# Side-chain substitutions in a minibinder against a bacterial hydrolase

The binder covers a patch of a bacterial hydrolase where β-strands lie beside an α-helix and several loops. The patch combines nonpolar side chains and accessible backbone groups with a scattering of charged residues. All structures and binding outcomes described here come from computation, not from experiment.

Target sequence: MISRLHRHDTALLIVDVQERLMPSIYEAEKVEKHCTLLAHAARQLQLPVVVTEQYPEKLGRTVPAILEAIDQLEPLPKTLFSACTPAVLETLRATSCSTILLCGVETHVCVLQTALDLLGHGFNVFVAYDAVSSRQESNKQVGWERMMRAGALPTSSESAIFELLREAGTPDFKALLPLLK

Starting binder, 65 residues: SPFRRYLLYLIRYAARRGRFNAAAFLRLAPYMDAETRREVLEELERYEDKLDEFEEVIRELRKRQ

Backbone model:
């Protein structure tokens, strides 16, 4: 059985992309850009979105570009490393989506533990490689490999967006194309 | 409740999609303060005829007042 991203069955989960954390992240600008791109795509395609913040009193708020893209939703604070808190889990279950598109930081801590929890709860999990990172590249690679071996599926921001779109020439395709260039 | 906007969004998403996991949604009820519960009930009532599951959730939330 080959899993695919389907726009009517996929929710986006953005983990801990926060102002005070991002300066220390390997390839932070690339990750922030791609998380923002995914947020805009989710809004255009009407995917459910959940955004989390680790200890925002210390690590700051979600970066402004993502806050603008998610518009009326507020980031959910947590102190667990996994974003799969009981409240987030039930929120995702309430969407009836079976697939989670996952991005954020850090790949080997919050993202990894979130992916493992989501897989354990029976979700299909896709991780966008260009939208995850860690303070050190070596830890990004460790976290990535752990998620893939656990059964999460690799994607990239552009690959995920085209997979969700499925065809060119639609109103959604035309609306998203400027963001992909 | 920090989840108010997500709860209202979930109702609108379910109405548009035609599917709703009422059991999962009801497990979020402990996170609703009185104002949030009132707003959730109002939103559910706007869409009551869309899904049988909305009627079930309305009934259960009113019982918990």
């Amino acid at each position: 059985m080959i899993s695919r991203l389907h726009r009517h069955d996929t929710a986006l989960l953005i983990v801990d992309v926060q102002e005070r954390l991002m300066p220390s992240i390997y390839e932070a600008e690339k990750v922030e850009k791609h998380c923002t791109l995914l947020a805009h795509a989710a809004r255009q395609l009407q995917l459910p979105v959940v955004v989390t913040e680790q200890y925002p009193e210390k690590l700051g708020r979600t970066v402004p570009a993502i806050l603008e893209a998610i518009d009326q939703l507020e980031p959910l604070p947590k102190t667990l490393f996994s974003a799969c808190t009981p409240a987030v889990l039930e929120t995702l279950r309430a969407t009836s989506c079976s697939t989670i598109l996952l991005c954020g930081v850090e790949t080997h801590v919050c993202v990894l533990q979130t992916a493992l929890d989501l897989l354990g709860h029976g979700f299909n999990v896709f991780v966008a490689y260009d939208a995850v990172s860690s303070r050190q590249e070596s830890n990004k690679q460790v976290g990535w490999e752990r998620m893939m071996r656990a059964g999460a599926l690799p994607t990239s921001s552009e690959s995920a967006i085209f997979e969700l779109l499925r065809e060119a020439g639609t109103p959604d395709f035309k609306a998203l194309l400027p963001l992909l260039k | 409740s920090p989840f108010r906007r997500y709860l209202l969004y979930l109702i609108r998403y379910a109405a548009r999609r035609g599917r709703f996991n009422a059991a999962a949604f009801l497990r979020l009820a402990p996170y609703m303060d009185a104002e949030t519960r009132r707003e959730v009930l109002e939103e559910l009532e706007r869409y009551e005829d869309k899904l049988d599951e909305f009627e079930e959730v309305i009934r259960e939330l009113r019982k918990r007042q």

In the starting model, the binder's first helix lays Tyr6 against target Val50, Leu73, Glu74 and Leu76, while its second helix meets the target helix between Ala87 and Ala94. Each candidate carries one or more substitutions in the binder and is compared with the template, the best design up to that point.

## The first helix and the adjoining loop

The first candidate changes Arg19 to Gly in the loop after the binder's first helix, where the arginine has no stable contact with the target. The substitution is predicted to be strongly damaging. Gly19 only grazes target Ala94, Thr95 and Ser96, and binder Phe3 loses its contacts with target Leu76 and Ala87. Glycine may loosen the loop enough to alter how the helix sits.

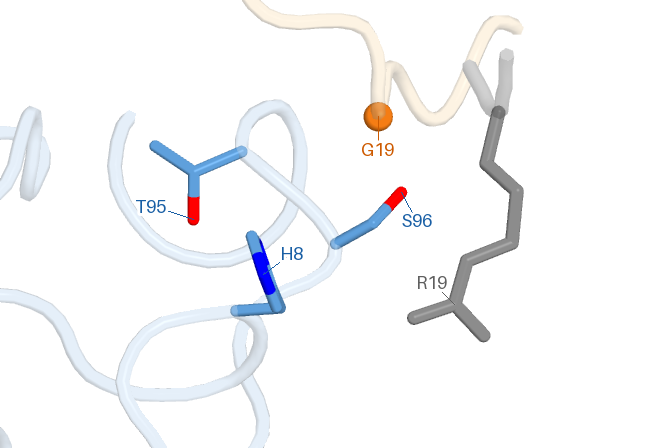
Arg19 to Gly, with the old side chain in gray, the new residue in orange, and target His8, Thr95 and Ser96 in blue. Dashes in these pictures mark polar contacts in a single prediction; some don't hold up in repeat predictions, and the text doesn't count them.

Tyr13 to Trp enlarges a first-helix ring that rests on target Pro48 and Thr95. This change is predicted to be advantageous, and the candidate becomes the template. Trp13 keeps both contacts and adds a hydrogen bond to the backbone of target Gln46. The indole probably suits this site because it combines a broad nonpolar face with a hydrogen-bond donor.

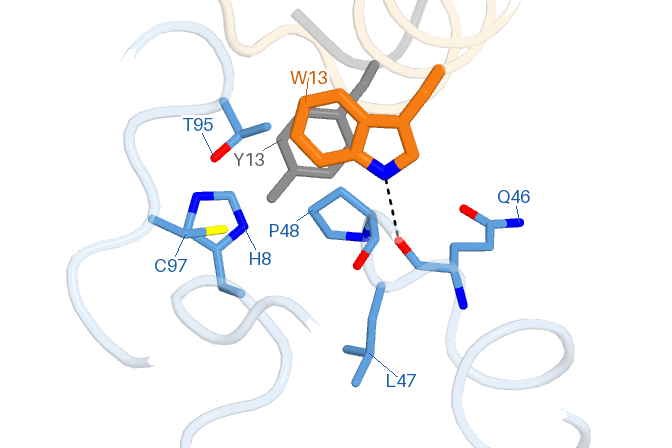
Tyr13 to Trp, shown with target Gln46, Pro48 and Thr95.

Leu10 to Ile alters a first-helix residue lying against target Thr91. The exchange is predicted to be damaging. Ile10 still meets Thr91, but binder Leu28 no longer does. Isoleucine branches closer to the backbone than leucine, which may make it a poorer fit in the helix and disturb neighboring side chains.

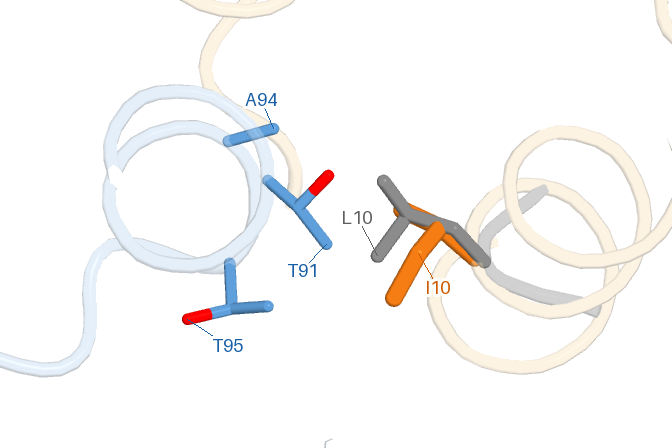
Leu10 to Ile beside target Thr91, Ala94 and Thr95.

Tyr9 to Gln replaces a first-helix ring that touches target Leu73 and hydrogen-bonds to the Val49 backbone. The substitution is predicted to be tolerated, with no clear gain, so the template is unchanged. Gln9 preserves both interactions and also reaches target Pro48, suggesting that a ring is not essential here.

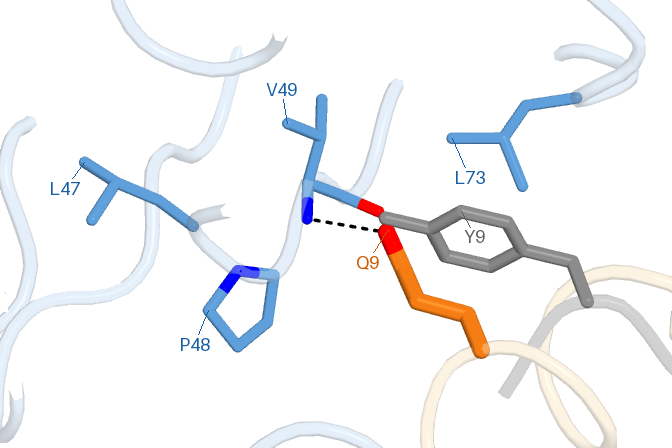
Tyr9 to Gln near target Pro48, Val49 and Leu73.

The next candidate combines Leu10 to Ile, Arg17 to Asn and Arg19 to Lys. In the template, Leu10 touches target Thr91, Arg17 on the first helix hydrogen-bonds to target His8 and contacts Gln46, and Arg19 now bonds to the target's Ser96 backbone. The combination is predicted to be damaging. Ile10 keeps its contact and Lys19 forms a salt bridge with target Asp9, but Asn17 only brushes Gln46. Shorter reach at position 17 may contribute, although Ile10 is already unfavorable alone.

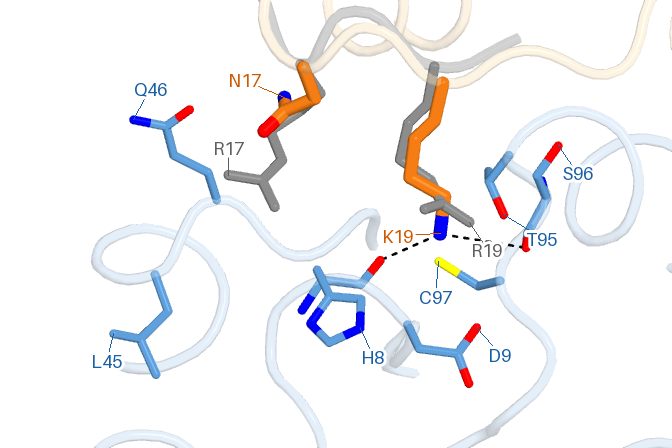
Arg19 to Lys and Arg17 to Asn, with target His8, Asp9, Gln46 and Ser96.

## The target strands and their flanking loops

Phe3 to Tyr, Arg5 to Met and Tyr9 to Phe are made together on the first helix. Phe3 lightly touches target Leu76, Ala87 and Thr91, Arg5 forms a salt bridge with target Glu74, and Tyr9 engages target Val49 and Leu73. The set is predicted to be advantageous, and all three join Trp13 in the template. Tyr3 settles against target Leu76 and Ala87, while Met5 and Phe9 both lie against target Gln72 and Leu73. Binder Tyr6 trades its hydrogen bond to the target backbone at Val49 for bonds at Val51 and Glu74. Better packing may outweigh the lost salt bridge, but no single substitution can be credited.

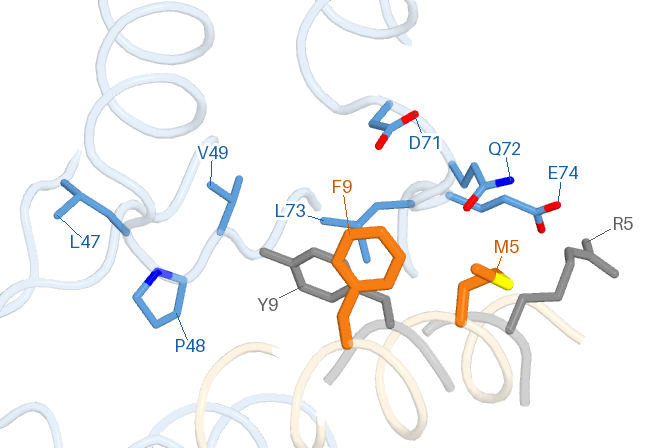
Tyr9 to Phe and Arg5 to Met, with target Val49, Gln72, Leu73 and Glu74.

Trp13 to Arg replaces the indole, which in this template covers target Pro48, Val49 and Leu73. It is predicted to be severely damaging, and the binder can no longer be placed reliably on the target. A flexible, charged side chain is probably a poor substitute for either aromatic ring on this nonpolar patch.

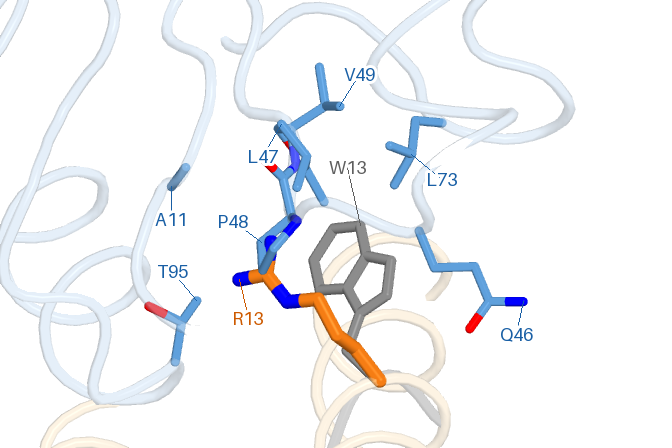
Trp13 to Arg, laid onto the template's pose, with target Pro48, Val49 and Leu73.

Arg17 to Asp reverses the charge of a residue that contacts target His8 and Pro48 and hydrogen-bonds to the target backbone at Arg7, His8 and Gln46. A strongly damaging effect is predicted. Asp17 retains only a marginal contact with His8. The likely cause is that aspartate is short and cannot donate hydrogen bonds to backbone carbonyls; nearby target Asp9 may also repel it.

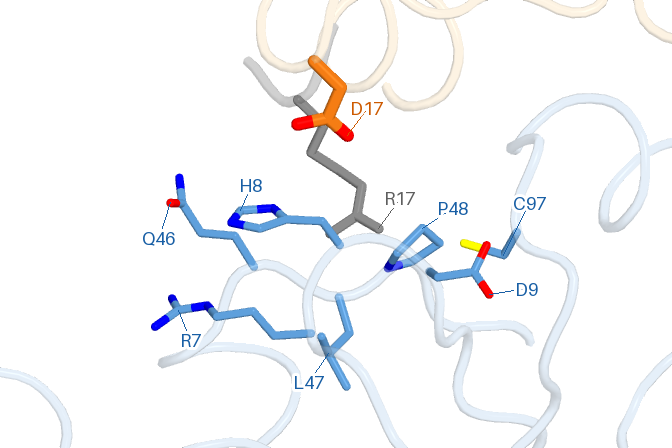
Arg17 to Asp among target Arg7, His8, Asp9 and Gln46.

## The binder's framework and interface rim

Leu41 to Ile falls on the binder's third helix, at a position without lasting target contact. The change is predicted to be neutral and is not carried forward. Ile41 also stays clear of the target, and the fold presumably accommodates either isomer.

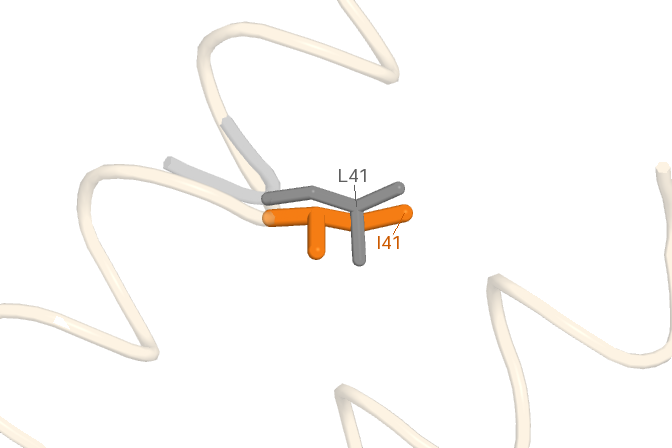
Leu41 to Ile, with no target residue close enough to be drawn.

Phe20 to Leu shrinks a binder loop residue that only skims target Ala94 and Ser96. This candidate is predicted to be damaging. Leu20 makes the same faint contacts, but binder Phe9 shifts from target Gln72 and Leu73 to Leu47 and Pro48, and binder Leu10 leaves target Thr91. The local contacts do not explain the loss, and Phe20 may instead support the binder's own shape.

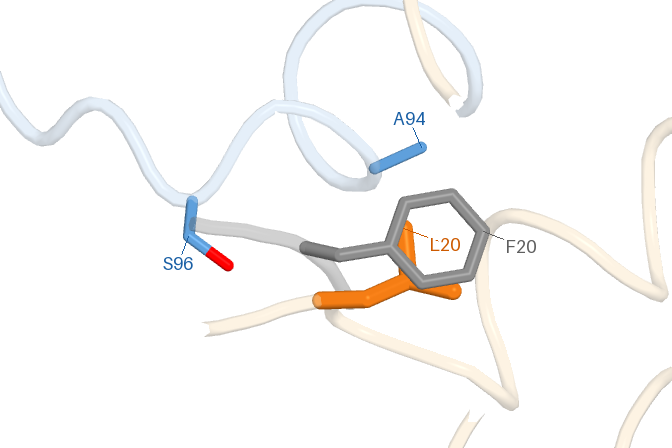
Phe20 to Leu next to target Ala94 and Ser96.

## The central face and the target helix

Tyr6 to Gln, Leu10 to Tyr and Trp13 to Arg remodel one face of the first helix. Tyr6 lies along the target strands and bonds to their backbone, Leu10 contacts target Thr91 and Ala94, and Trp13 covers target Pro48, Val49 and Leu73. Together they are predicted to be severely damaging, with no dependable bound arrangement. Arg13 alone has a similar effect, so the influence of the other two substitutions remains unknown.

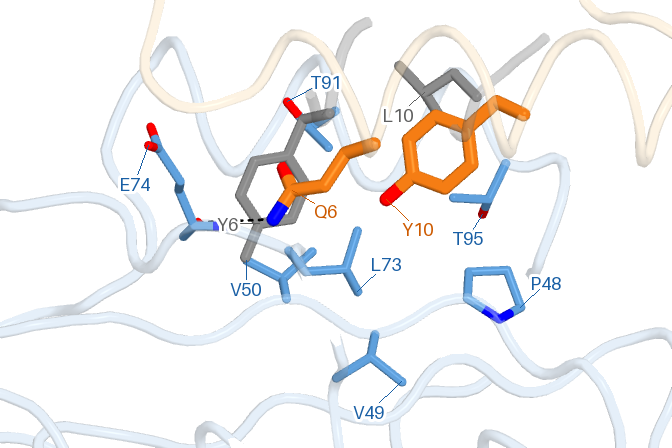
Tyr6 to Gln and Leu10 to Tyr, with target Val50, Leu73, Glu74 and Thr91.

Another candidate carries Tyr3 to Met, Phe9 to Gln and Arg19 to Lys. Tyr3 contacts target Leu76 and Ala87, and Phe9 contacts target Gln72 and Leu73. Arg19 in this template pairs with target Asp9 and bonds to the His8 and Ser96 backbone. The set is predicted to be tolerated, and the template stands. Met3 keeps Leu76, Gln9 touches target Pro48 and Leu73 and bonds to the Val49 backbone, and Lys19 has no persistent contact. The gains, including a bond from binder Tyr31 to the target's Ala87 backbone, may offset the losses.

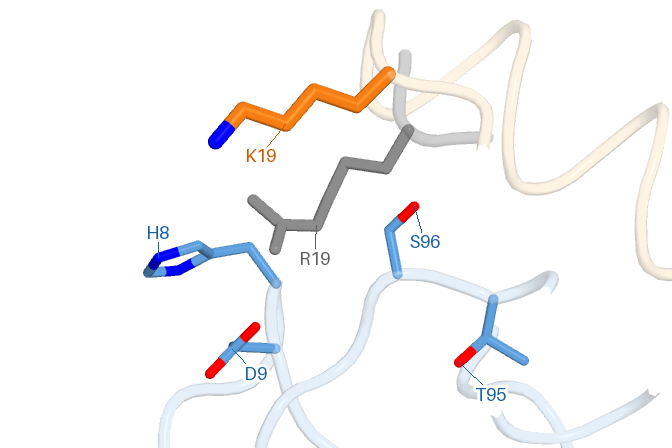
Arg19 to Lys, with target His8, Asp9, Thr95 and Ser96.

Arg17 to Thr, Arg19 to Ile and Leu28 to Tyr replace both arginines that bond to the target loop around His8, along with a second-helix leucine resting on target Glu90. The result is predicted to be strongly damaging, and no credible docked structure emerges. Loss of the arginines' hydrogen bonds is a plausible cause, though crowding by Tyr28 cannot be excluded.

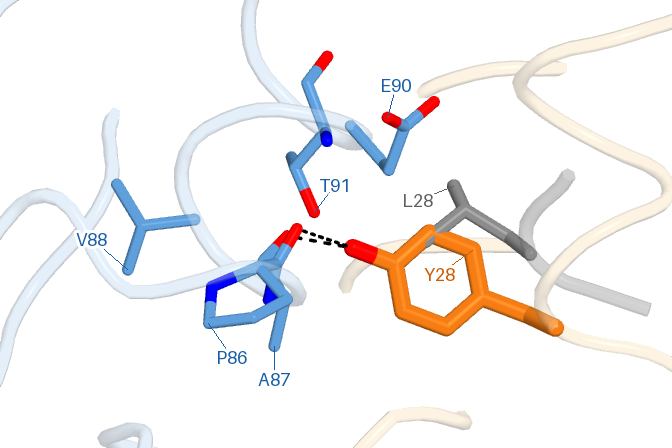
Leu28 to Tyr beside target Ala87, Glu90 and Thr91.

## The binder loop and its neighboring helices

Arg12 to Phe, Phe20 to His and Phe25 to Met span the first helix, loop and second helix. The original residues make only glancing contacts: Arg12 with target Gln72, Phe20 with target Ala94 and Ser96, and Phe25 with target Ala94. This combination is predicted to be severely damaging and leaves the binder's placement uncertain. With so little direct contact at stake, disturbed packing within the binder is a possible explanation.

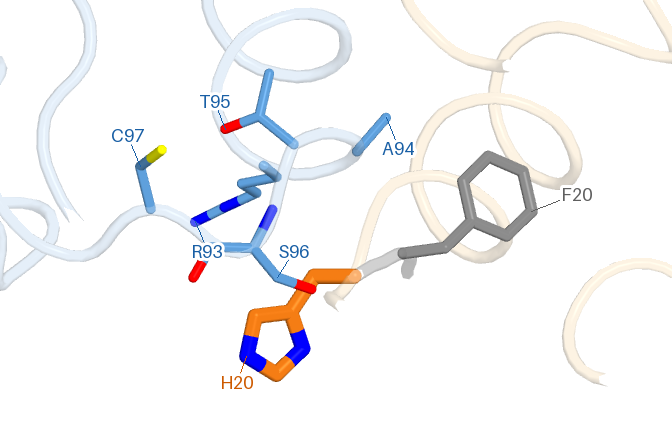
Phe20 to His, laid onto the template's pose, with target Arg93, Ala94 and Ser96.

Arg19 to Lys, now made alone, changes the loop residue that engages target His8, Asp9 and Ser96. It is predicted to be tolerated, and the template keeps arginine. Lys19 reproduces the salt bridge and both backbone hydrogen bonds, suggesting that either long, positively charged side chain can serve.

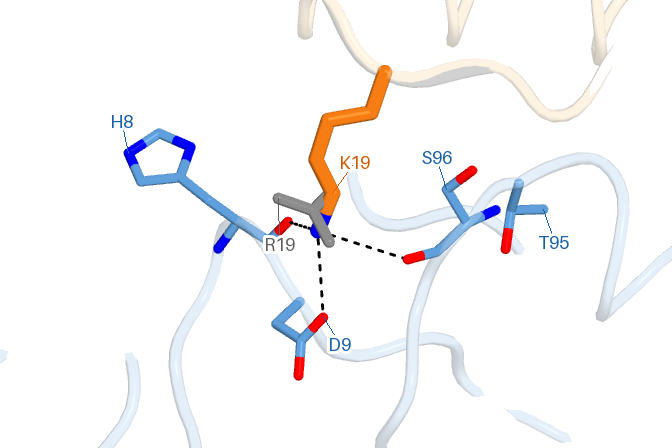
Arg19 to Lys near target His8, Asp9 and Ser96.

Phe25 to Met, also made alone, removes a second-helix ring that just reaches target Ala94. The substitution is predicted to be damaging. Met25 is equally peripheral, while binder Phe9 and Leu10 shift their contacts as they do with Leu20. The ring may help hold the binder's helices in position.

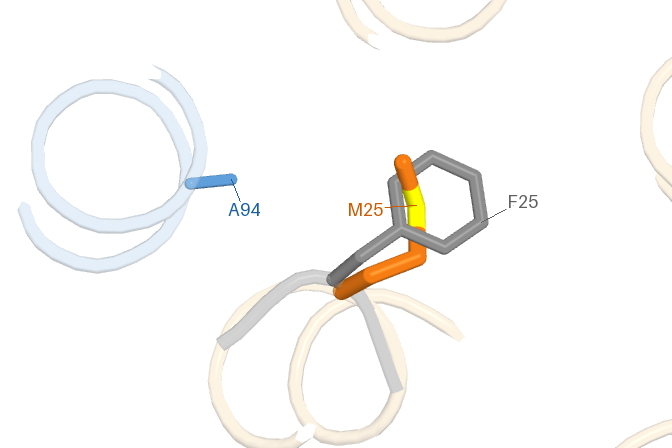
Phe25 to Met beside target Ala94.

Phe9 to Gln puts a polar side chain where the ring meets target Gln72 and Leu73. The effect is predicted to be neutral, and Phe9 is retained. Gln9 keeps the Leu73 contact, which tyrosine and phenylalanine also make and which may be the main role of this position.

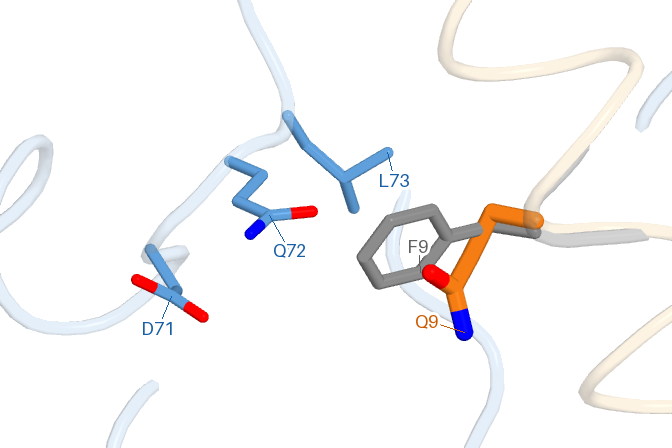
Phe9 to Gln, with target Asp71, Gln72 and Leu73.

Phe20 to Tyr adds a hydroxyl to the loop ring that skims target Ala94 and Ser96. The addition is predicted to be damaging. Tyr20 grazes only Ser96, binder Phe9 again moves toward target Leu47 and Pro48, and binder Leu10 loses target Thr91. Since leucine is also unfavorable, the position appears to prefer phenylalanine's particular shape and nonpolar character.

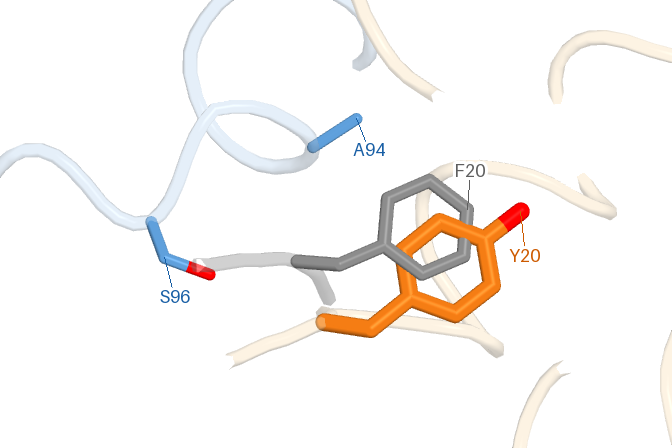
Phe20 to Tyr next to target Ala94 and Ser96.

## The interface as a whole

The best design carries Phe3 to Tyr, Arg5 to Met, Tyr9 to Phe and Tyr13 to Trp. Its interface is modelled with confidence, and it is predicted to be far better than the starting binder.

Best design: SPYRMYLLFLIRWAARRGRFNAAAFLRLAPYMDAETRREVLEELERYEDKLDEFEEVIRELRKRQ

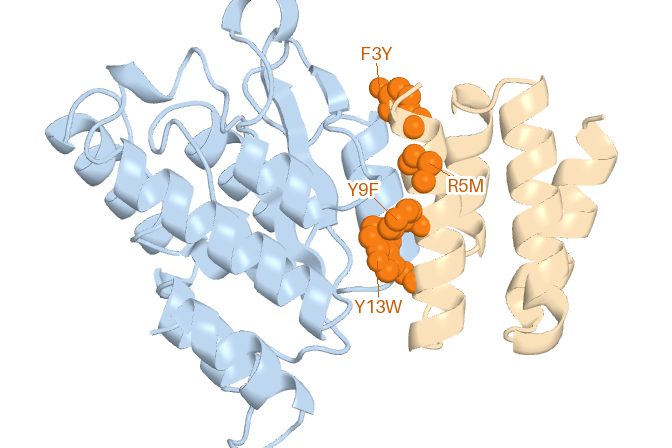
The whole complex, with the target in pale blue, the binder in pale orange and side chains that differ from the start as orange spheres.

The predictions favor a first helix that presents aromatic and nonpolar side chains to the target. Binder Trp13 covers the patch around target Pro48, Tyr6 both packs against the strands and bonds to their backbone, and Leu10 meets the target helix. Tyr3, Met5 and Phe9 are favored as a group, although position 9 also accepts glutamine.

Toward the target loops around His8 and Ser96, the predictions favor long, positively charged hydrogen-bond donors: arginine at binder position 17, and arginine or lysine at 19. They also favor keeping binder Phe20 and Phe25, despite their slight contact with the target. They argue against arginine at 13, aspartate at 17, glycine at 19 and isoleucine at 10.